# Nanobody mutations against a DUF4145 domain-containing protein

The target was a DUF4145 domain-containing protein from Sphingomonadales.

Target sequence: MPQTQFKADCPHCLTRSAGFAIVHQWPHRNAGNHAYIIGQCGLCNNGVIVHAIAHNNSSFPDLTRNSVDFIRPKYEMRNFWPSRSIDVPENLPKNVENFYLQGLESLRAERWDAAGAMFRKSLDVGTKLISPELKSESLFSRINTLVERHLLTEAMGQWSHEIRIDGNGAVHDELPETESDANAIQKFTEAFLRYAFTLPSMVAQNRSKRDEKSPANESEKSAG

Starting nanobody, numbered sequentially: EVQLVESGGGVVQPGGSLRLSCAASGFTIGDYAMYWYRQAAGIERELIASINVYGITSYVDSVKGRFTISRDNSENTMYLQMNSLRAEDTGLYYCARTRYPLILAAAISPEDIDYWGQGTLVTVSS

In silico complex, binder last:
């Protein structure tokens, strides 16, 4: 009988919460509640390796014989090879990330219309999160306003004029999205996500680490 | 070592005013988006006001026009000026720091809040 599978985002086909069959498992030699697991994606048939930890256990259970979901906090996927997140900007709000991932999945499946729709949805949600008072404006108009407010760069504004953000409606909606169209909106979306979410969070994190490790006396003098 | 300490709560009559303060330590308040939440008895915390790193603000409709969020980066302190208070404004008020410097909207998950203050009680009663 099939014994076990786990769910994870597949780094090969980009399917979210894909089912992986556990093909093999062995324990970490120096930590009894750690194990290495070989999984095979049920959709694309490609393989992954997981370094997993069973929290609150003295040993890692034999998943080749038991059906167990990898649900935090009981189980942790400490490492996952290949990495799930190489092509996804870091520090994204969950729903923004989900739409972007659906765009990438659709792009890989050569479903250009679906990909374009998901990337535009990711942009729509992301821009509304940072400027909710602009929620009733078109996506194109909202982006222009964000540039005017220096929340996006002038270069991104110019770029948005070279691609079909939301177009002028019916004409662009009538024509199928080409591969070139889908790739163009993907690249713009990635740049926006990195600029609006990834980079600001990294800057804040770096300032926090620098404050902890640097002589705090100079920072305290400034604050006093 | 990050801490948020609210103050300024108290008992006030309907129509009155209060000014809440949120003193931040362990980080520079101007580098983050900061939020005020309110929790009435038996109800989940609700976002009522927010301010991002650029000073852009957002309010829920029930407090718009009556409450004003602001900050003073030199004192590393955020404020909530509450005017025209109503009985339904009674509750525990929390300041919060989000991990997303630019987000103003309440549509983020509660786990996206890095740090919460302990809260300050506001009671509006005659």
């Amino acid at each position: 009988m099939p014994q076990t599978q786990f769910k994870a985002d597949c780094p090969h086909c980009l399917t979210r919460s894909a089912g992986f069959a556990i093909v093999h498992q062995w324990p970490h030699r120096n930590a009894g509640n750690h194990a290495y697991i070989i999984g095979q994606c049920g959709l694309c048939n490609n393989g992954v390796i997981v370094h997993a930890i069973a929290h609150n256990n003295s040993s890692f259970p034999d998943l080749t014989r038991n059906s167990v979901d990898f649900i935090r906090p009981k189980y942790e996927m400490r490492n996952f090879w290949p990495s799930r997140s190489i092509d996804v900007p870091e520090n994204l709000p969950k729903n923004v990330e989900n739409f972007y991932l659906q765009g990438l999945e659709s792009l890989r499946a050569e479903r250009w219309d679906a990909a374009g729709a998901m990337f535009r949805k990711s942009l729509d949600v992301g821009t509304k999160l940072i400027s909710p008072e602009l929620k009733s404006e078109s996506l194109f108009s909202r982006i222009n306003t964000l540039v005017e407010r220096h929340l996006l760069t002038e270069a991104m504004g110019q770029w948005s004029h070279e691609i079909r953000i939301d177009g002028n409606g019916a004409v662009h909606d009538e024509l199928p999205e080409t591969e070139s169209d889908a790739n163009a909106i993907q690249k713009f979306t990635e740049a926006f996500l990195r600029y609006a979410f990834t980079l600001p969070s990294m800057v804040a994190q770096n300032r926090s680490k620098r404050d902890e490790k640097s002589p705090a006396n100079e920072s305290e003098k400034s604050a006093g | 070592e990050v801490q948020l300490v609210e103050s300024g709560g108290g008992v006030v009559q309907p129509g009155g005013s209060l000014r809440l303060s949120c003193a931040a330590s362990g980080f520079t308040i101007g580098d983050y988006a900061m939020y005020w939440y309110r929790q009435a008895a038996g109800i989940e915390r609700e976002l009522i006001a927010s301010i991002n790193v650029y000073g852009i603000t957002s309010y829920v409709d029930s407090v718009k026009g009556r409450f004003t969020i602001s900050r003073d980066n030199s004192e590393n302190t955020m404020y909530l000026q509450m005017n025209s208070l109503r009985a339904e404004d009674t509750g525990l008020y929390y300041c919060a720091r989000t991990r997303y410097p630019l987000i103003l909207a309440a549509a983020i998950s509660p786990e996206d809040i890095d740090y919460w203050g302990q809260g300050t009680l506001v009671t509006v009663s005659s």

All structures and binding changes described here were computed predictions, not experimental observations.

## I56E/R99N

The I56E/R99N form was predicted to perform worse against the target than the starting design. Binder Ile56 in CDR2 had rested against target Leu151, and Arg99 in CDR3 had made a backbone hydrogen bond to target Ser201. The variant could not be placed reliably, leaving the cause unresolved.

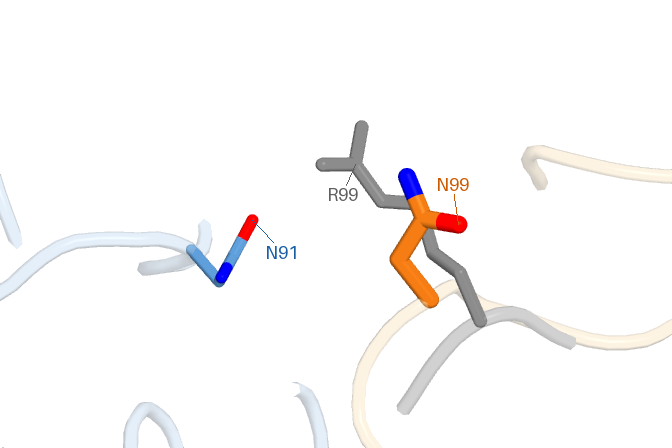
R99N near target Asn91, with the old side chain gray, the new one orange and the target blue. Here and below, any dashes link polar atoms that lie close in one sampled model; a bond that most other predictions lack is treated as absent in the text.

## Y100F/L102I

Also built from the starting design, Y100F/L102I was the weaker predicted binder. Binder Tyr100 had lain along target Asn91, Leu92 and Pro93, hydrogen-bonding to the Leu92 backbone, while Leu102 met target Ile130, Ala196 and Pro200. Losing the hydroxyl or moving the aliphatic branch may have spoiled this fit, but no dependable pose emerged.

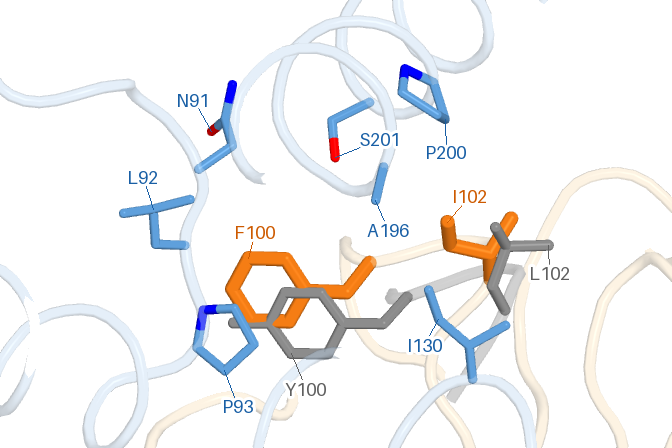
Y100F/L102I with target Asn91, Leu92, Pro93, Ile130, Ala196 and Pro200.

## I103V/A105S

Given I103V/A105S, the model expected improved binding, and this became the working design. Binder Val103 kept isoleucine's hydrophobic contacts with target Leu129 and Phe197 but gave up Pro93. Binder Ser105, like alanine, touched target Leu129 and Pro132 and shared a backbone hydrogen bond with Leu129. These contacts did not explain the gain.

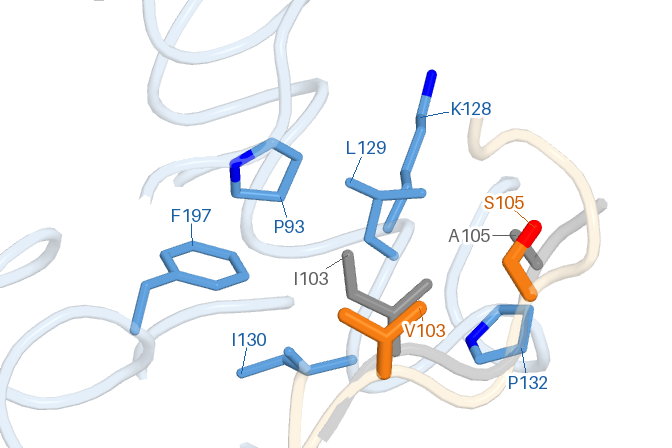
I103V/A105S with target Pro93, Leu129, Pro132 and Phe197.

## D31V/L104W

For D31V/L104W, the computed verdict was strongly unfavorable relative to the working design. Binder Asp31 in CDR1 had formed a salt bridge with target Arg207, and Leu104 had leaned on target Pro132 while bonding backbone to backbone with Leu129. Valine removed the charge and tryptophan may have been too bulky, although no trustworthy complex supported either explanation.

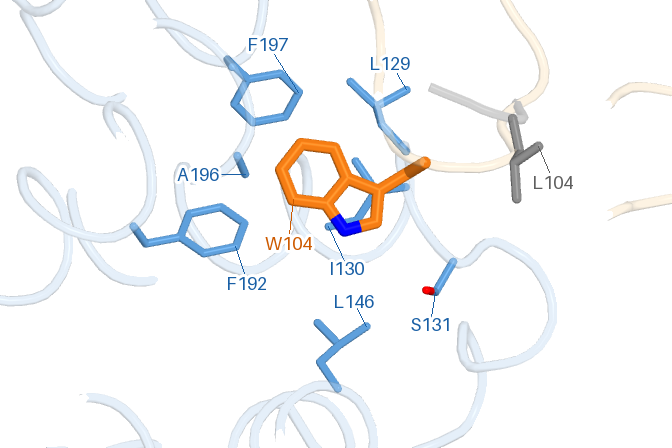
L104W overlaid on the earlier pose, with target Leu129, Ile130, Phe192 and Phe197.

## F27R/S105I

In the prediction, the F27R/S105I form performed far worse than the working design. Binder Phe27 had only grazed target Asp211, whereas Ser105 sat against target Leu129 and Pro132. A larger, branched residue might have crowded the backbone pairing there, but the variant's placement was uncertain.

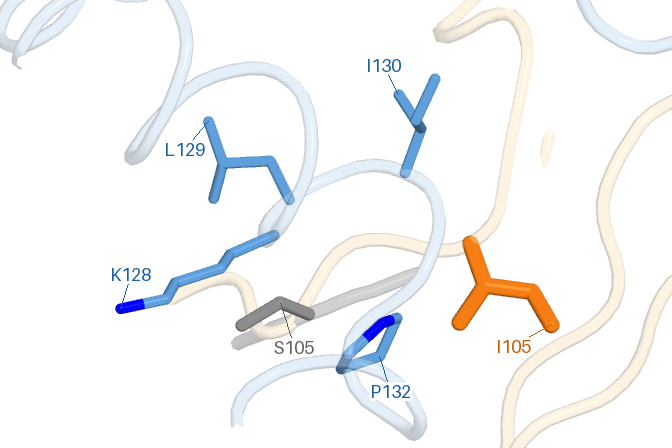
S105I overlaid on the earlier pose, with target Lys128, Leu129, Ile130 and Pro132.

## D31W/Y32Q

Derived from the working design, D31W/Y32Q was modelled as neither clearly stronger nor weaker, and was not kept. Binder Trp31 still lay against target Arg207, without the salt bridge. Binder Gln32 only brushed target Ala204 and Ser208, both hydrogen-bond partners of the former tyrosine. Elsewhere, binder Ile56 left target Leu151, and Ala107 gained a backbone hydrogen bond to target Asn95, perhaps offsetting some losses.

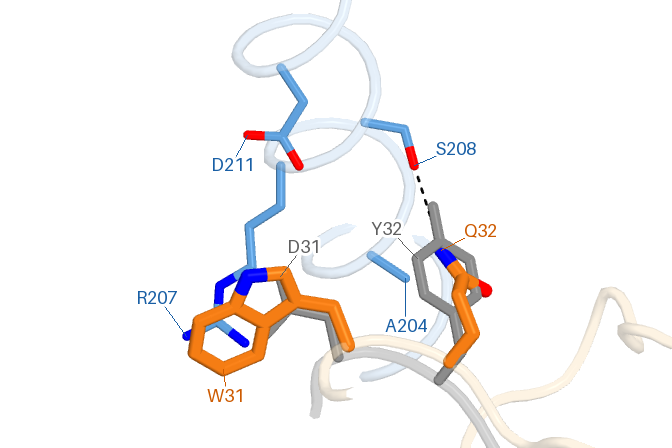
D31W/Y32Q with target Ala204, Arg207, Ser208 and Asp211.

## Y100E/A107L

With Y100E/A107L, expected binding was greatly diminished. Binder Tyr100 had covered target Leu92 and Pro93, while Ala107 scarcely reached target Leu129. A carboxylate would plausibly suit that nonpolar patch poorly, but without a reliable pose its effect could not be separated from that of the added leucine.

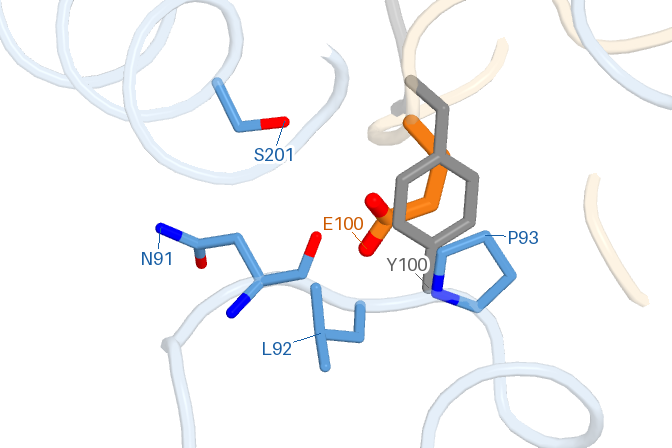
Y100E overlaid on the earlier pose, with target Asn91, Leu92, Pro93 and Ser201.

## F27R/P101W

The predicted verdict on F27R/P101W was strongly unfavorable. Binder Pro101 had fitted against target Pro200 and Ser201, and tryptophan replaced its compact, rigid ring with a bulky one. No convincing pose was found. Since both variants containing F27R fared badly, arginine also remained suspect, despite the marginal contact of binder Phe27.

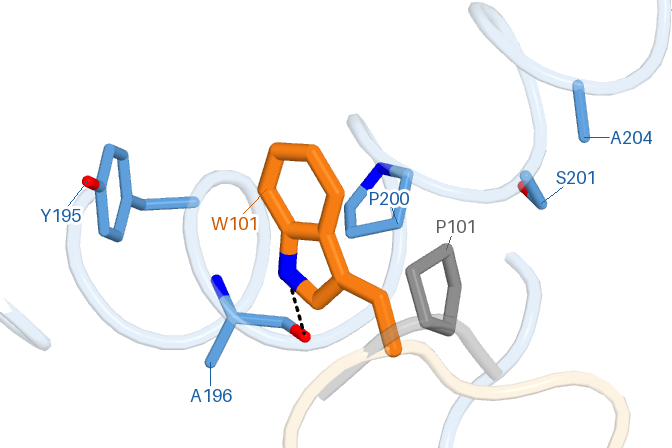
P101W with target Tyr195, Ala196, Pro200, Ser201 and Ala204.

## R99N/A107D

The R99N/A107D form was predicted to outperform the working design, and replaced it. Binder Arg99 and Ala107 had made only glancing contacts in that design, whereas Asn99 and Asp107 made backbone hydrogen bonds to target Ser201 and Asn95, respectively. Binder Asp112 also reached target Pro93 and bonded to the Lys94 backbone, while Tyr32 lost its bond to the backbone of target Ala204.

The gain may have come from a better seating of CDR3. In hindsight, I56E, which put a charge near target Leu151, was the likelier liability in the first variant, although the backgrounds differed.

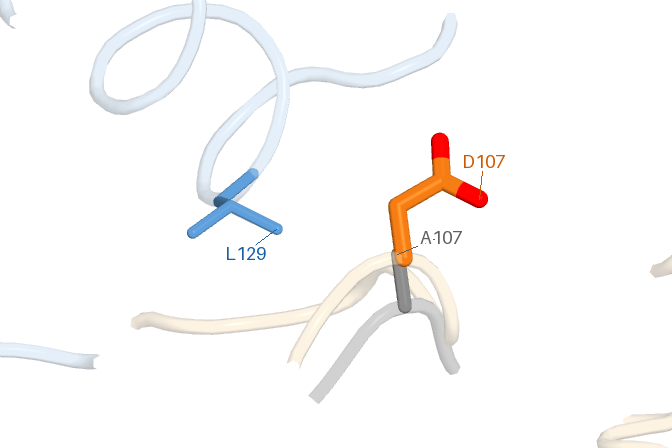
A107D with target Leu129.

## Y54P/S109R

Made from the new working design, Y54P/S109R was the weaker binder in the model. Binder Tyr54 had rested on target Leu151, but proline found no lasting contact. Binder Arg109 lay against target Asn95 and hydrogen-bonded to it, where serine had hardly touched, and Ile108 gained target Pro93. Losing the aromatic contact may have outweighed these additions.

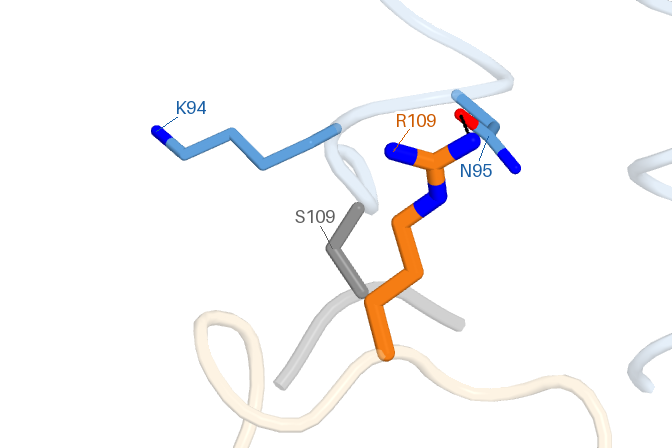
S109R with target Lys94 and Asn95.

## S58N/I108L

Given S58N/I108L, binding was expected to improve, and both mutations were carried forward. Binder Asn58 settled against target Pro132, which serine had only skimmed. Binder Leu108 retained isoleucine's contact with target Leu129 and added Pro93. Either mutation could have helped by fitting more closely against a proline ring.

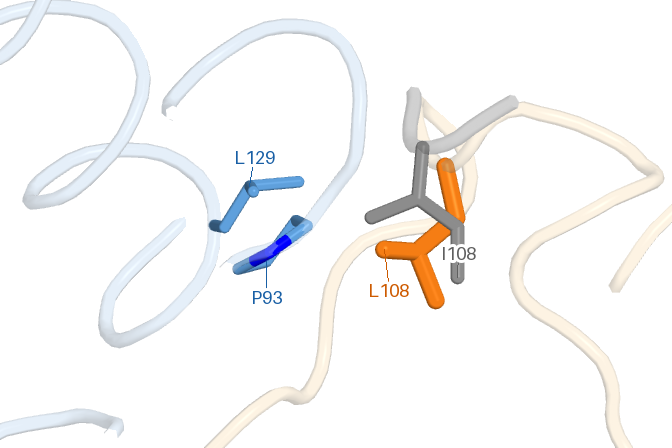
I108L with target Pro93 and Leu129.

## Y100F/S109P

For Y100F/S109P, the modelled verdict was unfavorable. Binder Phe100 stayed against target Asn91, Leu92 and Pro93 but lacked tyrosine's hydrogen bond to the Leu92 backbone. Binder Pro109 traded serine's faint contact with target Lys94 for a firmer one with Asn95, and Ile56 gained target Leu151. The missing hydroxyl was a plausible cost, as was proline's constraint on the loop.

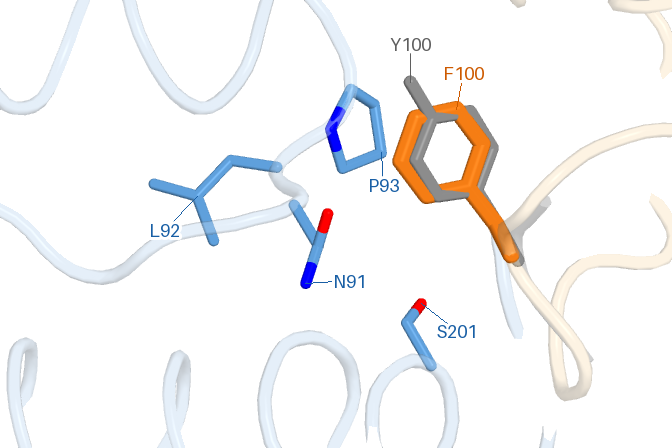
Y100F with target Asn91, Leu92, Pro93 and Ser201.

## L104P/S105A

The L104P/S105A form was computed to perform far worse than the working design. Both binder positions still touched target Pro132, and Pro104 added target Ile130, but both backbone hydrogen bonds to target Leu129 vanished. Proline, which has no amide hydrogen, was the likelier cause, since Ala105 had supported this pairing in the starting design.

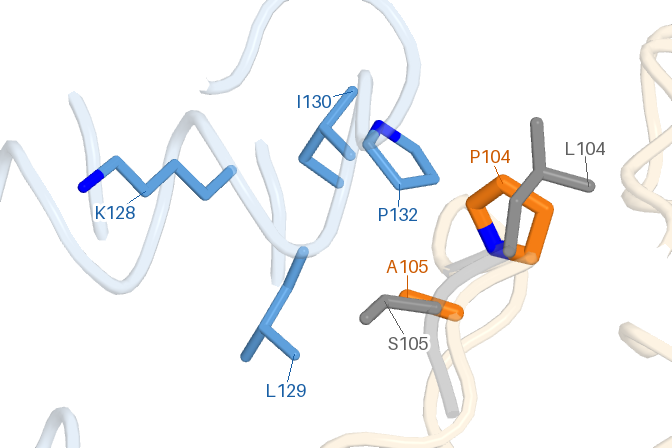
L104P/S105A with target Lys128, Leu129, Ile130 and Pro132.

## Y100F/L104N

Built from the same working design, Y100F/L104N was a much weaker predicted binder. Binder Phe100 again kept its ring contacts but lost the bond to target Leu92. Binder Asn104 preserved the backbone pairing with target Leu129 yet lost leucine's contact with Pro132, suggesting that a nonpolar side chain also mattered here.

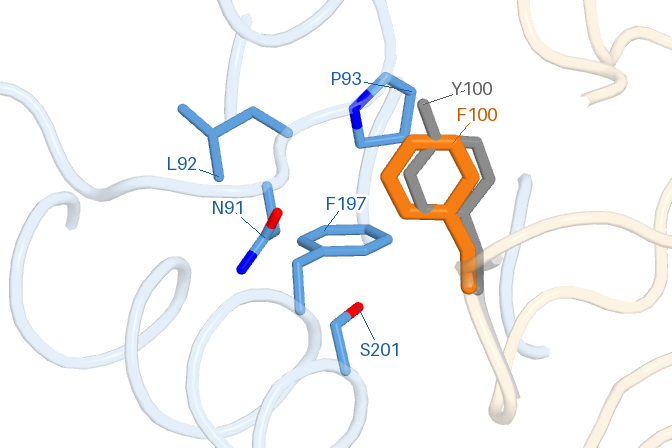
Y100F with target Asn91, Leu92, Pro93, Phe197 and Ser201.

## The resulting design

The best design carried S58N/R99N/I103V/A105S/A107D/I108L. It was predicted to bind far better than the starting nanobody, with a confidently modelled interface.

Final sequence: EVQLVESGGGVVQPGGSLRLSCAASGFTIGDYAMYWYRQAAGIERELIASINVYGITNYVDSVKGRFTISRDNSENTMYLQMNSLRAEDTGLYYCARTNYPLVLSADLSPEDIDYWGQGTLVTVSS

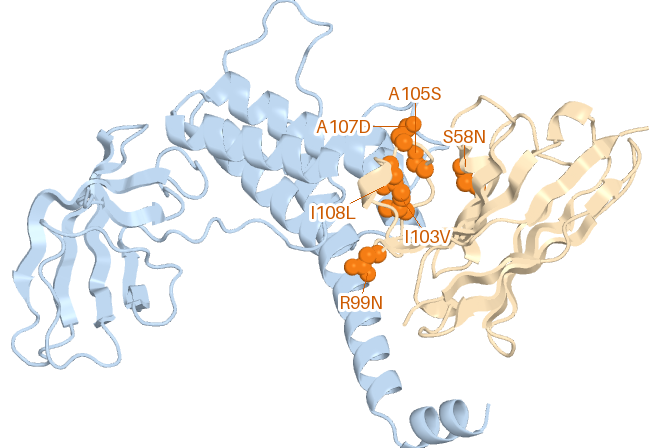
The final complex, with the target pale blue, the binder pale orange and mutated side chains as orange spheres.

## What the target wants

The predictions favored an interface carried by CDR3. Binder Tyr100 offered a ring and a hydroxyl to the target loop around Leu92. Compact nonpolar residues at binder positions 101 to 104 and 108 covered target Pro93, Leu129, Ile130, Pro132, Ala196, Phe197 and Pro200, while binder Leu104 and the small Ser105 paired with the backbone of target Leu129.

Around this core, the favored binder had Tyr54 against target Leu151, asparagines at 58 and 99, and aspartates at 107 and 112. Its Asp31 and Tyr32 contacts appeared more negotiable.

Because mutations came in pairs, individual preferences remained inferences. The predictions argued chiefly against proline, asparagine or tryptophan at binder position 104, replacing Tyr100 or Tyr54, adding bulk at 101 or 105, and introducing Arg27 or Glu56.